# Mutating a minibinder against a terminase small subunit

The target is the terminase small subunit from Magnetospirillum fulvum.

Target sequence: MGTVNASQEPGREEIESALAEASRIKQDTLSFMQAAEKADNVFIRRNEGKPEGYTETPYGAALVGARESVDRLMIVISSLTRLQRSHATMFAADFRELLREIERARVTLAGLGTPPDSEDDDDEEED

Starting binder sequence: SLNDEGRFVRLNLRSKEDGREYALYFNARAKKYPRAYLFLDDGTVYGFRYKKEDTLEDILERARKIVGDKDIEIISQ

Co-folded model of the target and the binder:
């Protein structure tokens, strides 16, 4: 390992690495959400004919949690992108907080499990 | 779509009848699947679709029906 600066401001390579990781986790989380939203909407639509017009949903909690995680990651990504674009850095403590947010998002993503089956070859039309 | 980054709006709700609290999430900017999720304090999560034309009161009325006509109000900041 090259340079380790526990109390130093992050270097360009550290900022770029964090940005890449946050972006990867965001994309994987969004991919899960896309599949889960489709599956969850089908489940809810199937139950709309009931007098109550509601249903216990299989993916609701996961979708809300994933969306919140993406929202937090977007703040992290925005911050890191600004540093990269402006050739600036930040205090080491602030950077550590961004890394903690990335780690929390990674754990959330790992807990989502396998995306719902997206049934290959379906030609469903979107509105 | 590249811009499916709409957020859920979260509302904290409380029943005036028994003091139970709920969380209601809905995706106000959804293009494709406008829906809401009602989190009960026992961990149950109900989902329902709503129409773009629905008002907050319409969505709240759906939540009230799910929990059995409780006198539910938004907990303000």
């Amino acid at each position: 390992m090259g340079t380790v600066n526990a109390s130093q401001e992050p270097g360009r390579e550290e900022i770029e690495s964090a940005l890449a990781e946050a972006s990867r986790i965001k994309q994987d989380t969004l991919s899960f959400m896309q599949a889960a939203e489709k599956a969850d909407n089908v489940f809810i639509r199937r139950n709309e004919g009931k007098p109550e017009g509601y249903t216990e949903t299989p993916y609701g909690a996961a979708l809300v949690g994933a969306r919140e995680s993406v929202d937090r990651l977007m703040i992290v990504i925005s911050s890191l992108t600004r540093l990269q674009r402006s050739h600036a850095t930040m205090f080491a403590a602030d950077f550590r907080e961004l890394l903690r947010e990335i780690e929390r998002a990674r754990v959330t993503l790992a807990g989502l499990g396998t995306p719902p089956d997206s049934e290959d070859d379906d030609d469903e039309e979107e509105d | 779509s590249l811009n499916d980054e709409g957020r859920f709006v979260r509302l904290n709700l409380r029943s005036k009848e028994d003091g139970r609290e709920y969380a209601l999430y809905f995706n106000a900017r959804a293009k494709k699947y406008p829906r809401a999720y009602l989190f009960l304090d026992d961990g149950t999560v109900y989902g329902f679709r709503y129409k773009k034309e629905d008002t907050l009161e319409d969505i709240l009325e759906r939540a009230r029906k799910i929990v059995g006509d409780k006198d539910i109000e938004i907990i303000s900041q």

Every structure and binding outcome described here is a computational prediction, and none has been measured.

(1) The first candidate is E5L/R7Y/Y46D. Binder E5 grazes target R67 and M74, R7 forms a salt bridge with target D71, and strand residue Y46 lies against target Y54, T55 and E56. Relative to the starting design, these mutations make a much poorer predicted binder. No reliable bound arrangement emerges, so the cause is uncertain. Losing the salt bridge may hurt, as may placing an aspartate near the target's acidic E56. The starting design stays.

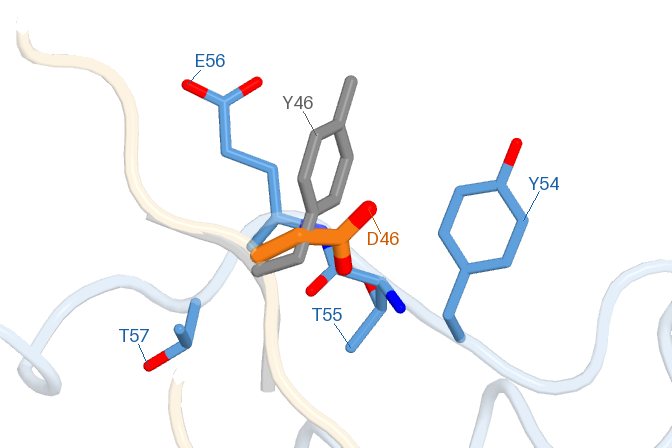
Y46D, laid onto the earlier design's pose near target Y54, T55 and E56, with the old side chain gray, the new one orange and target residues blue. Here and below, any dashes link polar atoms that lie close in one sampled model; the discussion ignores those that don't recur across predictions.

(2) L2F/R35V changes binder L2, a loop residue without a lasting contact, and R35, a strand residue salt-bridged to target E37. Bearing these mutations, the binder is predicted to bind more strongly. F2 also finds no steady partner, while V35 rests on target N41 and I44. Binder Y37 gains target L63, F48 gains target Y54, and R49 hydrogen-bonds to target N41, from which binder Y33 withdraws. A compact, strand-favoring valine may seat the sheet better against the target helix, though its effect is not isolated. Both mutations are kept.

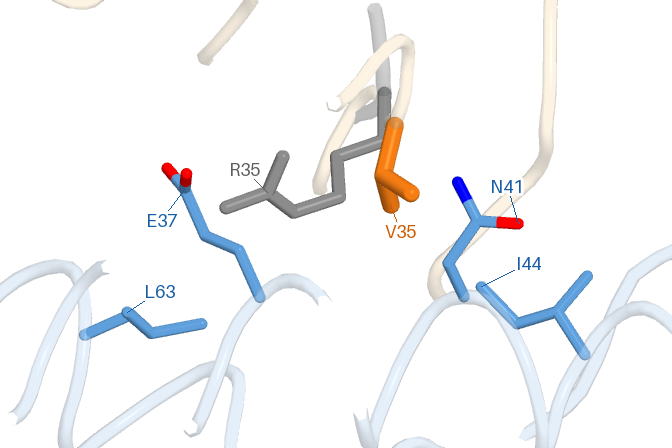
R35V beside target E37, N41, I44 and L63.

(3) In S1M/Y33K, the old residues make only light contacts: the binder's terminal S1 with target Q34, and its strand residue Y33 with target N41. After these mutations, the binder is expected to bind far more loosely. The candidate has no dependable placement on the target, and those faint contacts do not explain so large a loss. Neither mutation is kept.

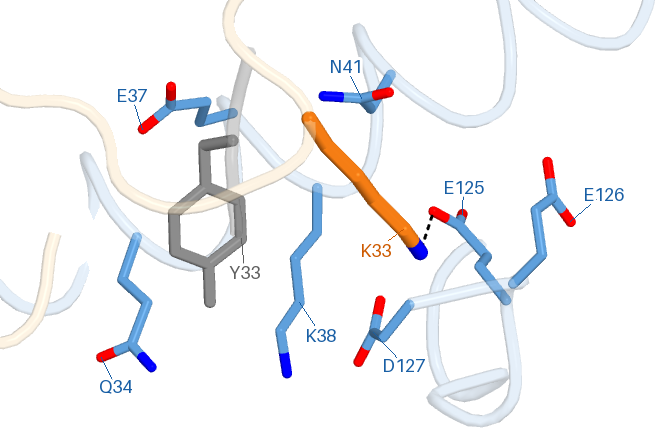
Y33K with target Q34, E37, K38, N41 and E125 to D127.

(4) N3Y/D18S/P34A replaces the binder's loop residues N3 and D18, which lack steady contacts, and its strand residue P34, which brushes target N41. This candidate's predicted affinity increases. Y3 lies across target L30, M33 and Q34 and hydrogen-bonds to target E37, while S18 stays free and A34 makes only faint contact. Tyrosine plausibly suits this patch because its ring covers nonpolar surface and its hydroxyl can bond to a carboxylate. Removing proline from a strand may also help, and all three mutations carry forward.

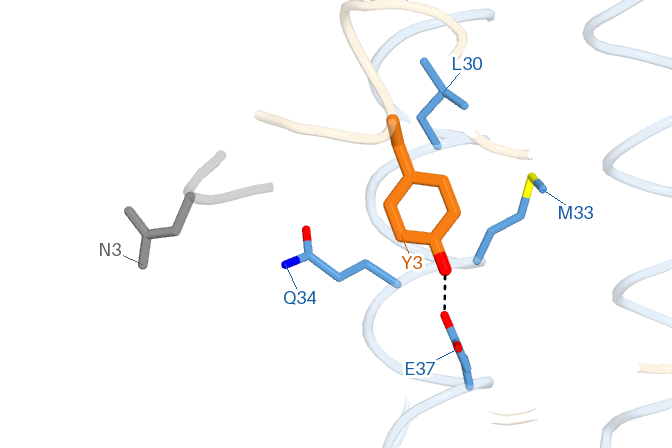
N3Y by target L30, M33, Q34 and E37, with the old binder laid onto the new pose.

(5) R49H alters a binder strand residue that hydrogen-bonds to target N41 and lies against target I44 and R45, despite sharing the latter's charge. The computed verdict is a large loss in affinity. H49 retains target N41 and I44, but the binder shifts: F2 moves onto target E37 and L63, Y3 leaves target L30, and V35 loses its backbone hydrogen bond with target E37. Arginine's reach may help hold the binder in position. R49 stays.

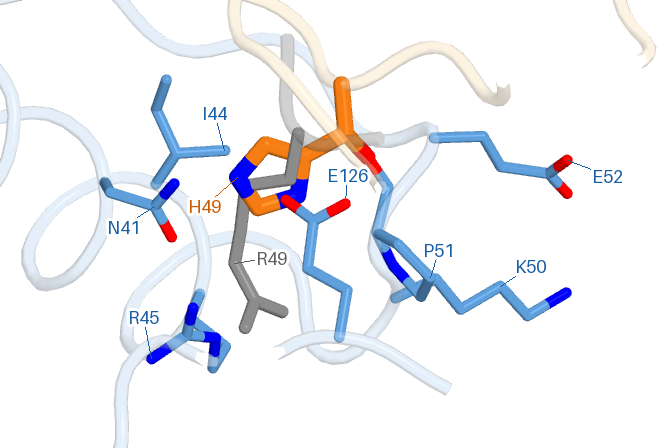
R49H among target N41, I44, R45 and K50 to E52.

(6) V35I/R62N changes binder V35, which touches target E37, N41 and I44, and helix residue R62, which hydrogen-bonds to the backbone of target P51 and G53. In this mutant, modelled binding is greatly diminished. I35 contacts target D40, N41 and I44 but lacks valine's backbone bond with target E37, and N62 loses hold of the target loop. New contacts elsewhere, including a backbone bond between binder V45 and target T57, apparently cannot compensate. Either mutation could be responsible, and both are dropped.

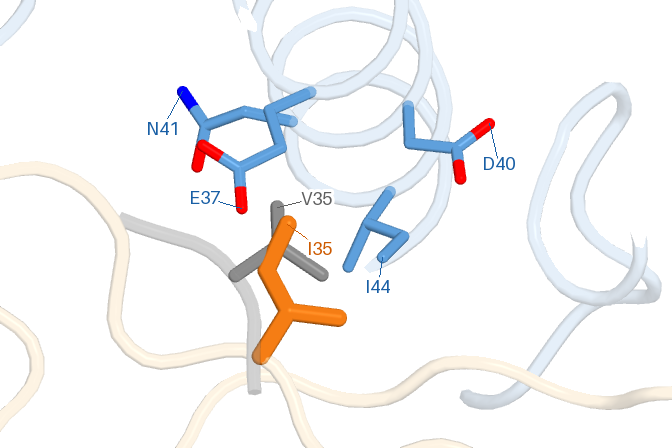
V35I against target E37, D40, N41 and I44.

(7) R10K/R49Y replaces two arginines in the binder's sheet: R10, salt-bridged to target E68, and R49, lying on target N41, I44 and R45. Relative to the best design so far, the pair makes a far poorer predicted binder. The candidate finds no convincing bound position. Since R49H alone is damaging, losing R49 is the likelier cause, although R10K may contribute. Both arginines remain.

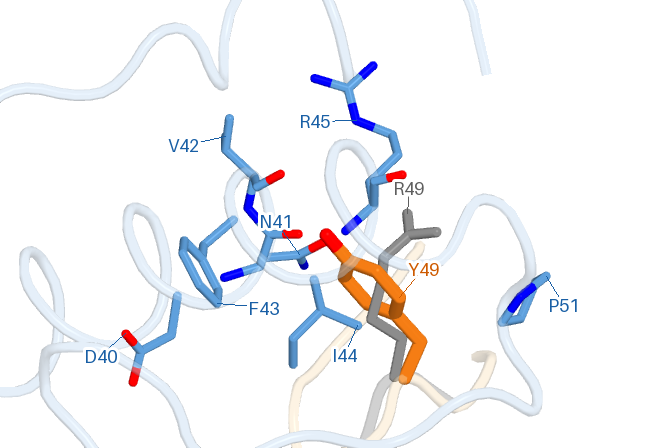
R49Y, laid onto the earlier design's pose near target D40 to R45 and P51.

(8) Y3H/F48P alters binder Y3, on target L30, M33, Q34 and E37, and strand residue F48, on target Y54. With these mutations, the binder is predicted to bind much less strongly. H3 only skims target L30 and R67, and P48 has no lasting contact. Binder F2 moves onto the target, while R10 loses its salt bridge. Proline lacks a backbone amide hydrogen and may distort the strand, compounding the loss of aromatic packing at both sites. The candidate is set aside.

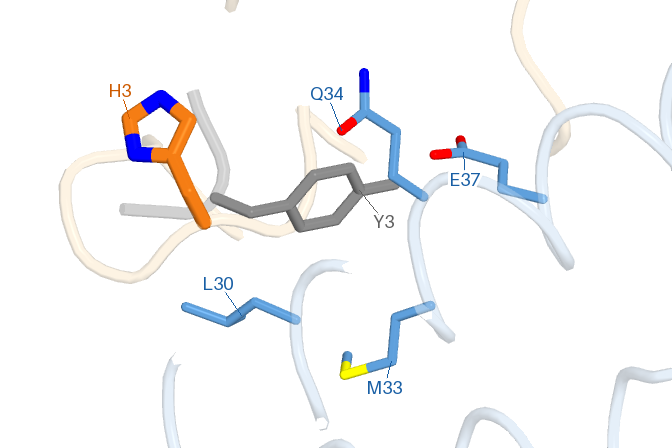
Y3H beside target L30, M33, Q34 and E37.

(9) Y25Q replaces a binder strand tyrosine that touches target V64 and R67 and hydrogen-bonds to target E68. After Y25Q, the binder is expected to bind about as before. Q25 keeps only the contact with target R67, suggesting that the ring and its hydrogen bond are dispensable here. The best design so far keeps Y25.

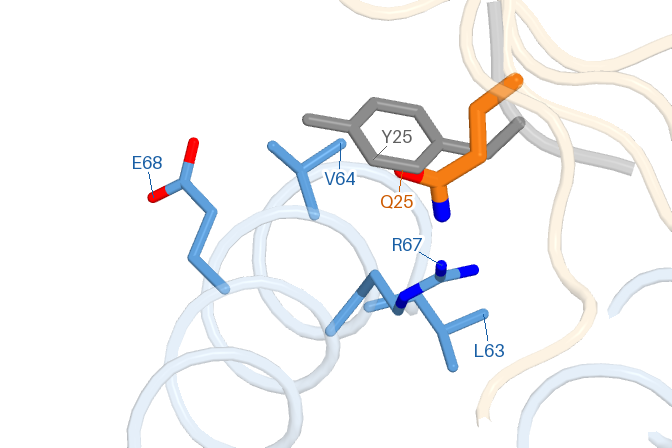
Y25Q near target L63, V64, R67 and E68.

(10) D4E/Y46L changes the binder's loop residue D4, which grazes target L30, and Y46, which covers target Y54, T55 and E56. Predicted affinity is essentially maintained. E4 brushes target Q27, and L46 still rests on target Y54 and E56. An uncharged, fairly large side chain may be enough at position 46, which would also fit the result for the candidate containing Y46D. Neither mutation is adopted.

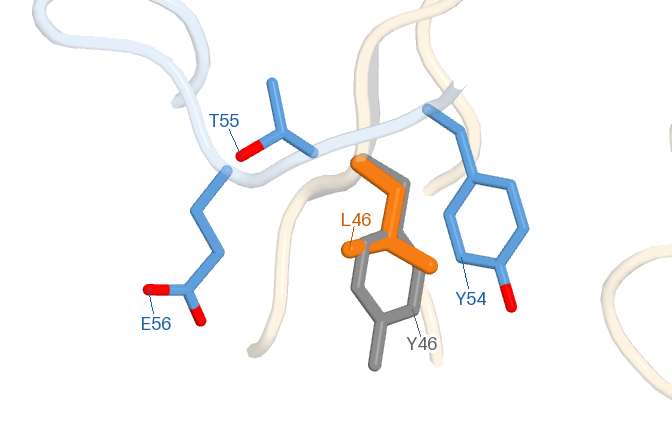
Y46L against target Y54, T55 and E56.

(11) F39L changes a binder strand residue that presses against target V64. The prediction for F39L is a gain in affinity. L39 only lightly touches that valine, and binder Y3 and K32 lose their contacts with target L30 and D127, respectively. The contacts do not explain the gain, though a smaller side chain might fit more easily against the target helix. F39L joins the best design so far.

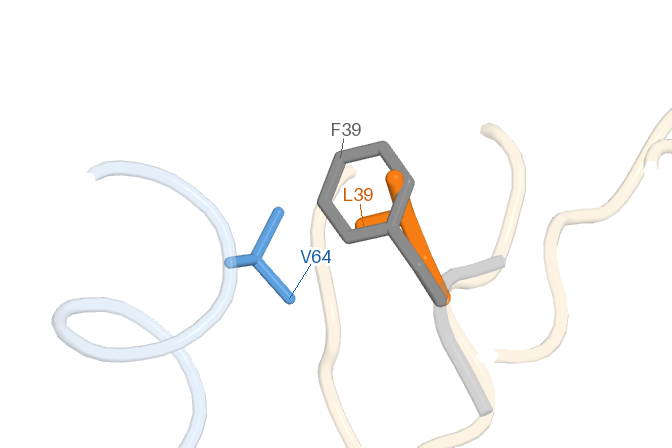
F39L next to target V64.

(12) Y3N/V35R/L39F restores three starting residues. Binder Y3 currently touches target M33, Q34 and E37, V35 sits on target E37, N41 and I44, and L39 skims target V64. In this mutant, predicted binding is sharply diminished. R35 makes a salt bridge with target E37 and F39 meets target A61 and V64, but N3 disengages. Binder F8 and R10 also lose their bonds to target R67 and E68. The restored contacts seem to come at the expense of the overall fit, and the reversions are discarded.

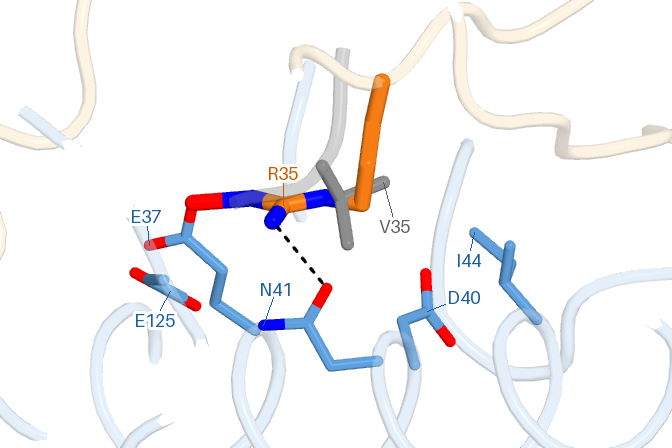
V35R with target E37, D40, N41, I44 and E125.

(13) E5D shortens a binder loop residue in faint contact with target M74. Relative to the best design so far, it makes a roughly equivalent predicted binder. D5 touches the same methionine just as lightly, and binder R49 loses its packing against target N41. Keeping the charge at a peripheral site probably changes little. E5 stays.

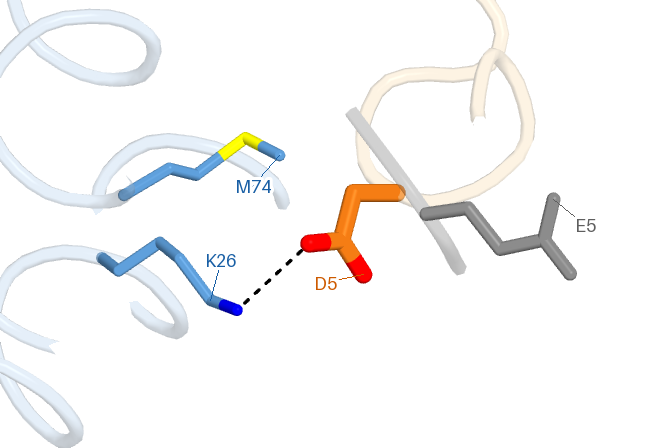
E5D near target K26 and M74.

(14) Y3D/V35A replaces binder Y3, on target M33, Q34 and E37, and V35, on target E37, N41 and I44. Bearing this pair, the binder is computed to bind far less strongly. D3 has no stable contact and A35 only grazes target E37 and I44, although binder F2 picks up target L30. Aspartate may be repelled by target E37, and alanine may be too small to fill valine's place. Neither is carried forward.

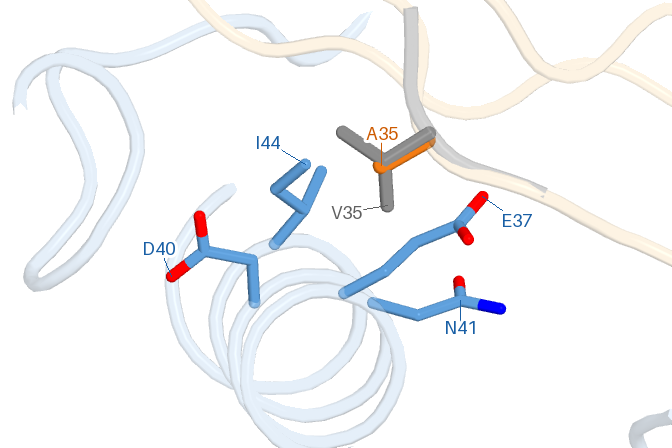
V35A beside target E37, D40, N41 and I44.

(15) V35L/Y37H/Y46R alters three residues in the binder's sheet. V35 sits on target E37, N41 and I44, Y37 hydrogen-bonds to target D40 and covers target G60 and L63, and Y46 lies along target Y54 to E56. After these mutations, the binder is expected to bind much more loosely. L35 trades target N41 for D40, H37 keeps its hydrogen bond but packs less extensively, and R46 retains only target T55. Uncovering target Y54 is a plausible cause, but any of the three could contribute. All are dropped.

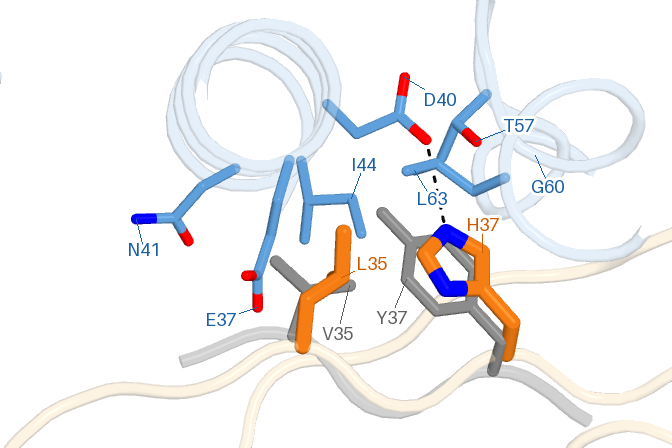
Y37H and V35L among target E37, D40, N41, I44, G60 and L63.

(16) E5Y/R10W puts aromatic residues in place of binder E5, which brushes target M74, and R10, which pairs with target E68. The candidate's modelled affinity stays about level. Y5 lies on target L30, V70 and M74 and hydrogen-bonds to target D71. W10 settles on target V64 and R67, while binder Y25 and F8, respectively, lose those partners. The gains and losses appear to cancel, and the best design so far is unchanged.

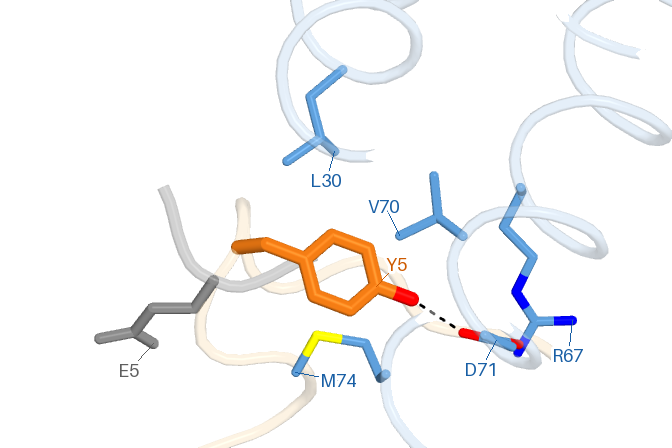
E5Y with target L30, R67, V70, D71 and M74.

The best design overall is candidate 11. It carries L2F/N3Y/D18S/P34A/R35V/F39L and is predicted to bind far better than the starting design.

Final binder sequence: SFYDEGRFVRLNLRSKESGREYALYFNARAKKYAVAYLLLDDGTVYGFRYKKEDTLEDILERARKIVGDKDIEIISQ

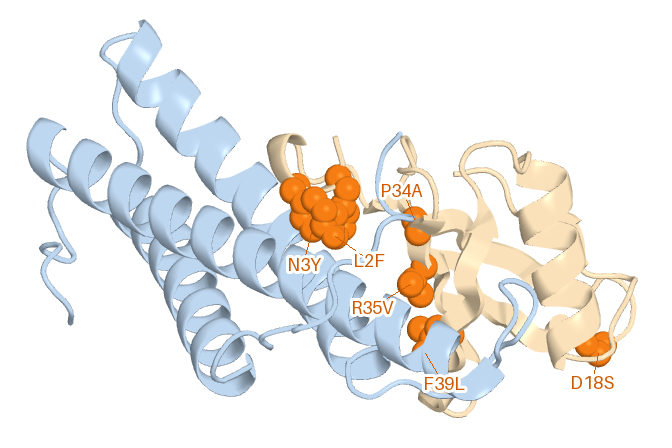
The final complex, with the target pale blue, the binder pale orange and side chains that differ from the start shown as orange spheres.

Against this target, the predictions favor a sheet fitted closely to the target's helices and their connecting loop. Along target M33 to R45, they favor tyrosine at binder position 3, a compact valine at 35, a hydrogen-bonding tyrosine at 37 and a long arginine at 49. Facing target V64, leucine is preferred to phenylalanine at 39. Of these preferences, only those at 39 and 49 rest on single mutations.

At the target loop, the modelled interface uses a backbone hydrogen bond between binder G47 and target T55, hydrophobic side chains at binder 46, 48 and 66 around target Y54, and binder R62 reaching the loop's backbone. Elsewhere, binder F8 spans target M33 and R67, and binder K31, K32, R49 and K52 meet the target's acidic tail. Binder positions 4, 5, 10 and 25 tolerate some change.

The predictions argue against replacing binder R49. Less directly, they disfavor resizing V35, smaller polar residues at 3, a charge at 46, proline at 48 and a shorter side chain at 62. An added contact or salt bridge offers no assured gain in predicted binding when existing contacts are lost along with it.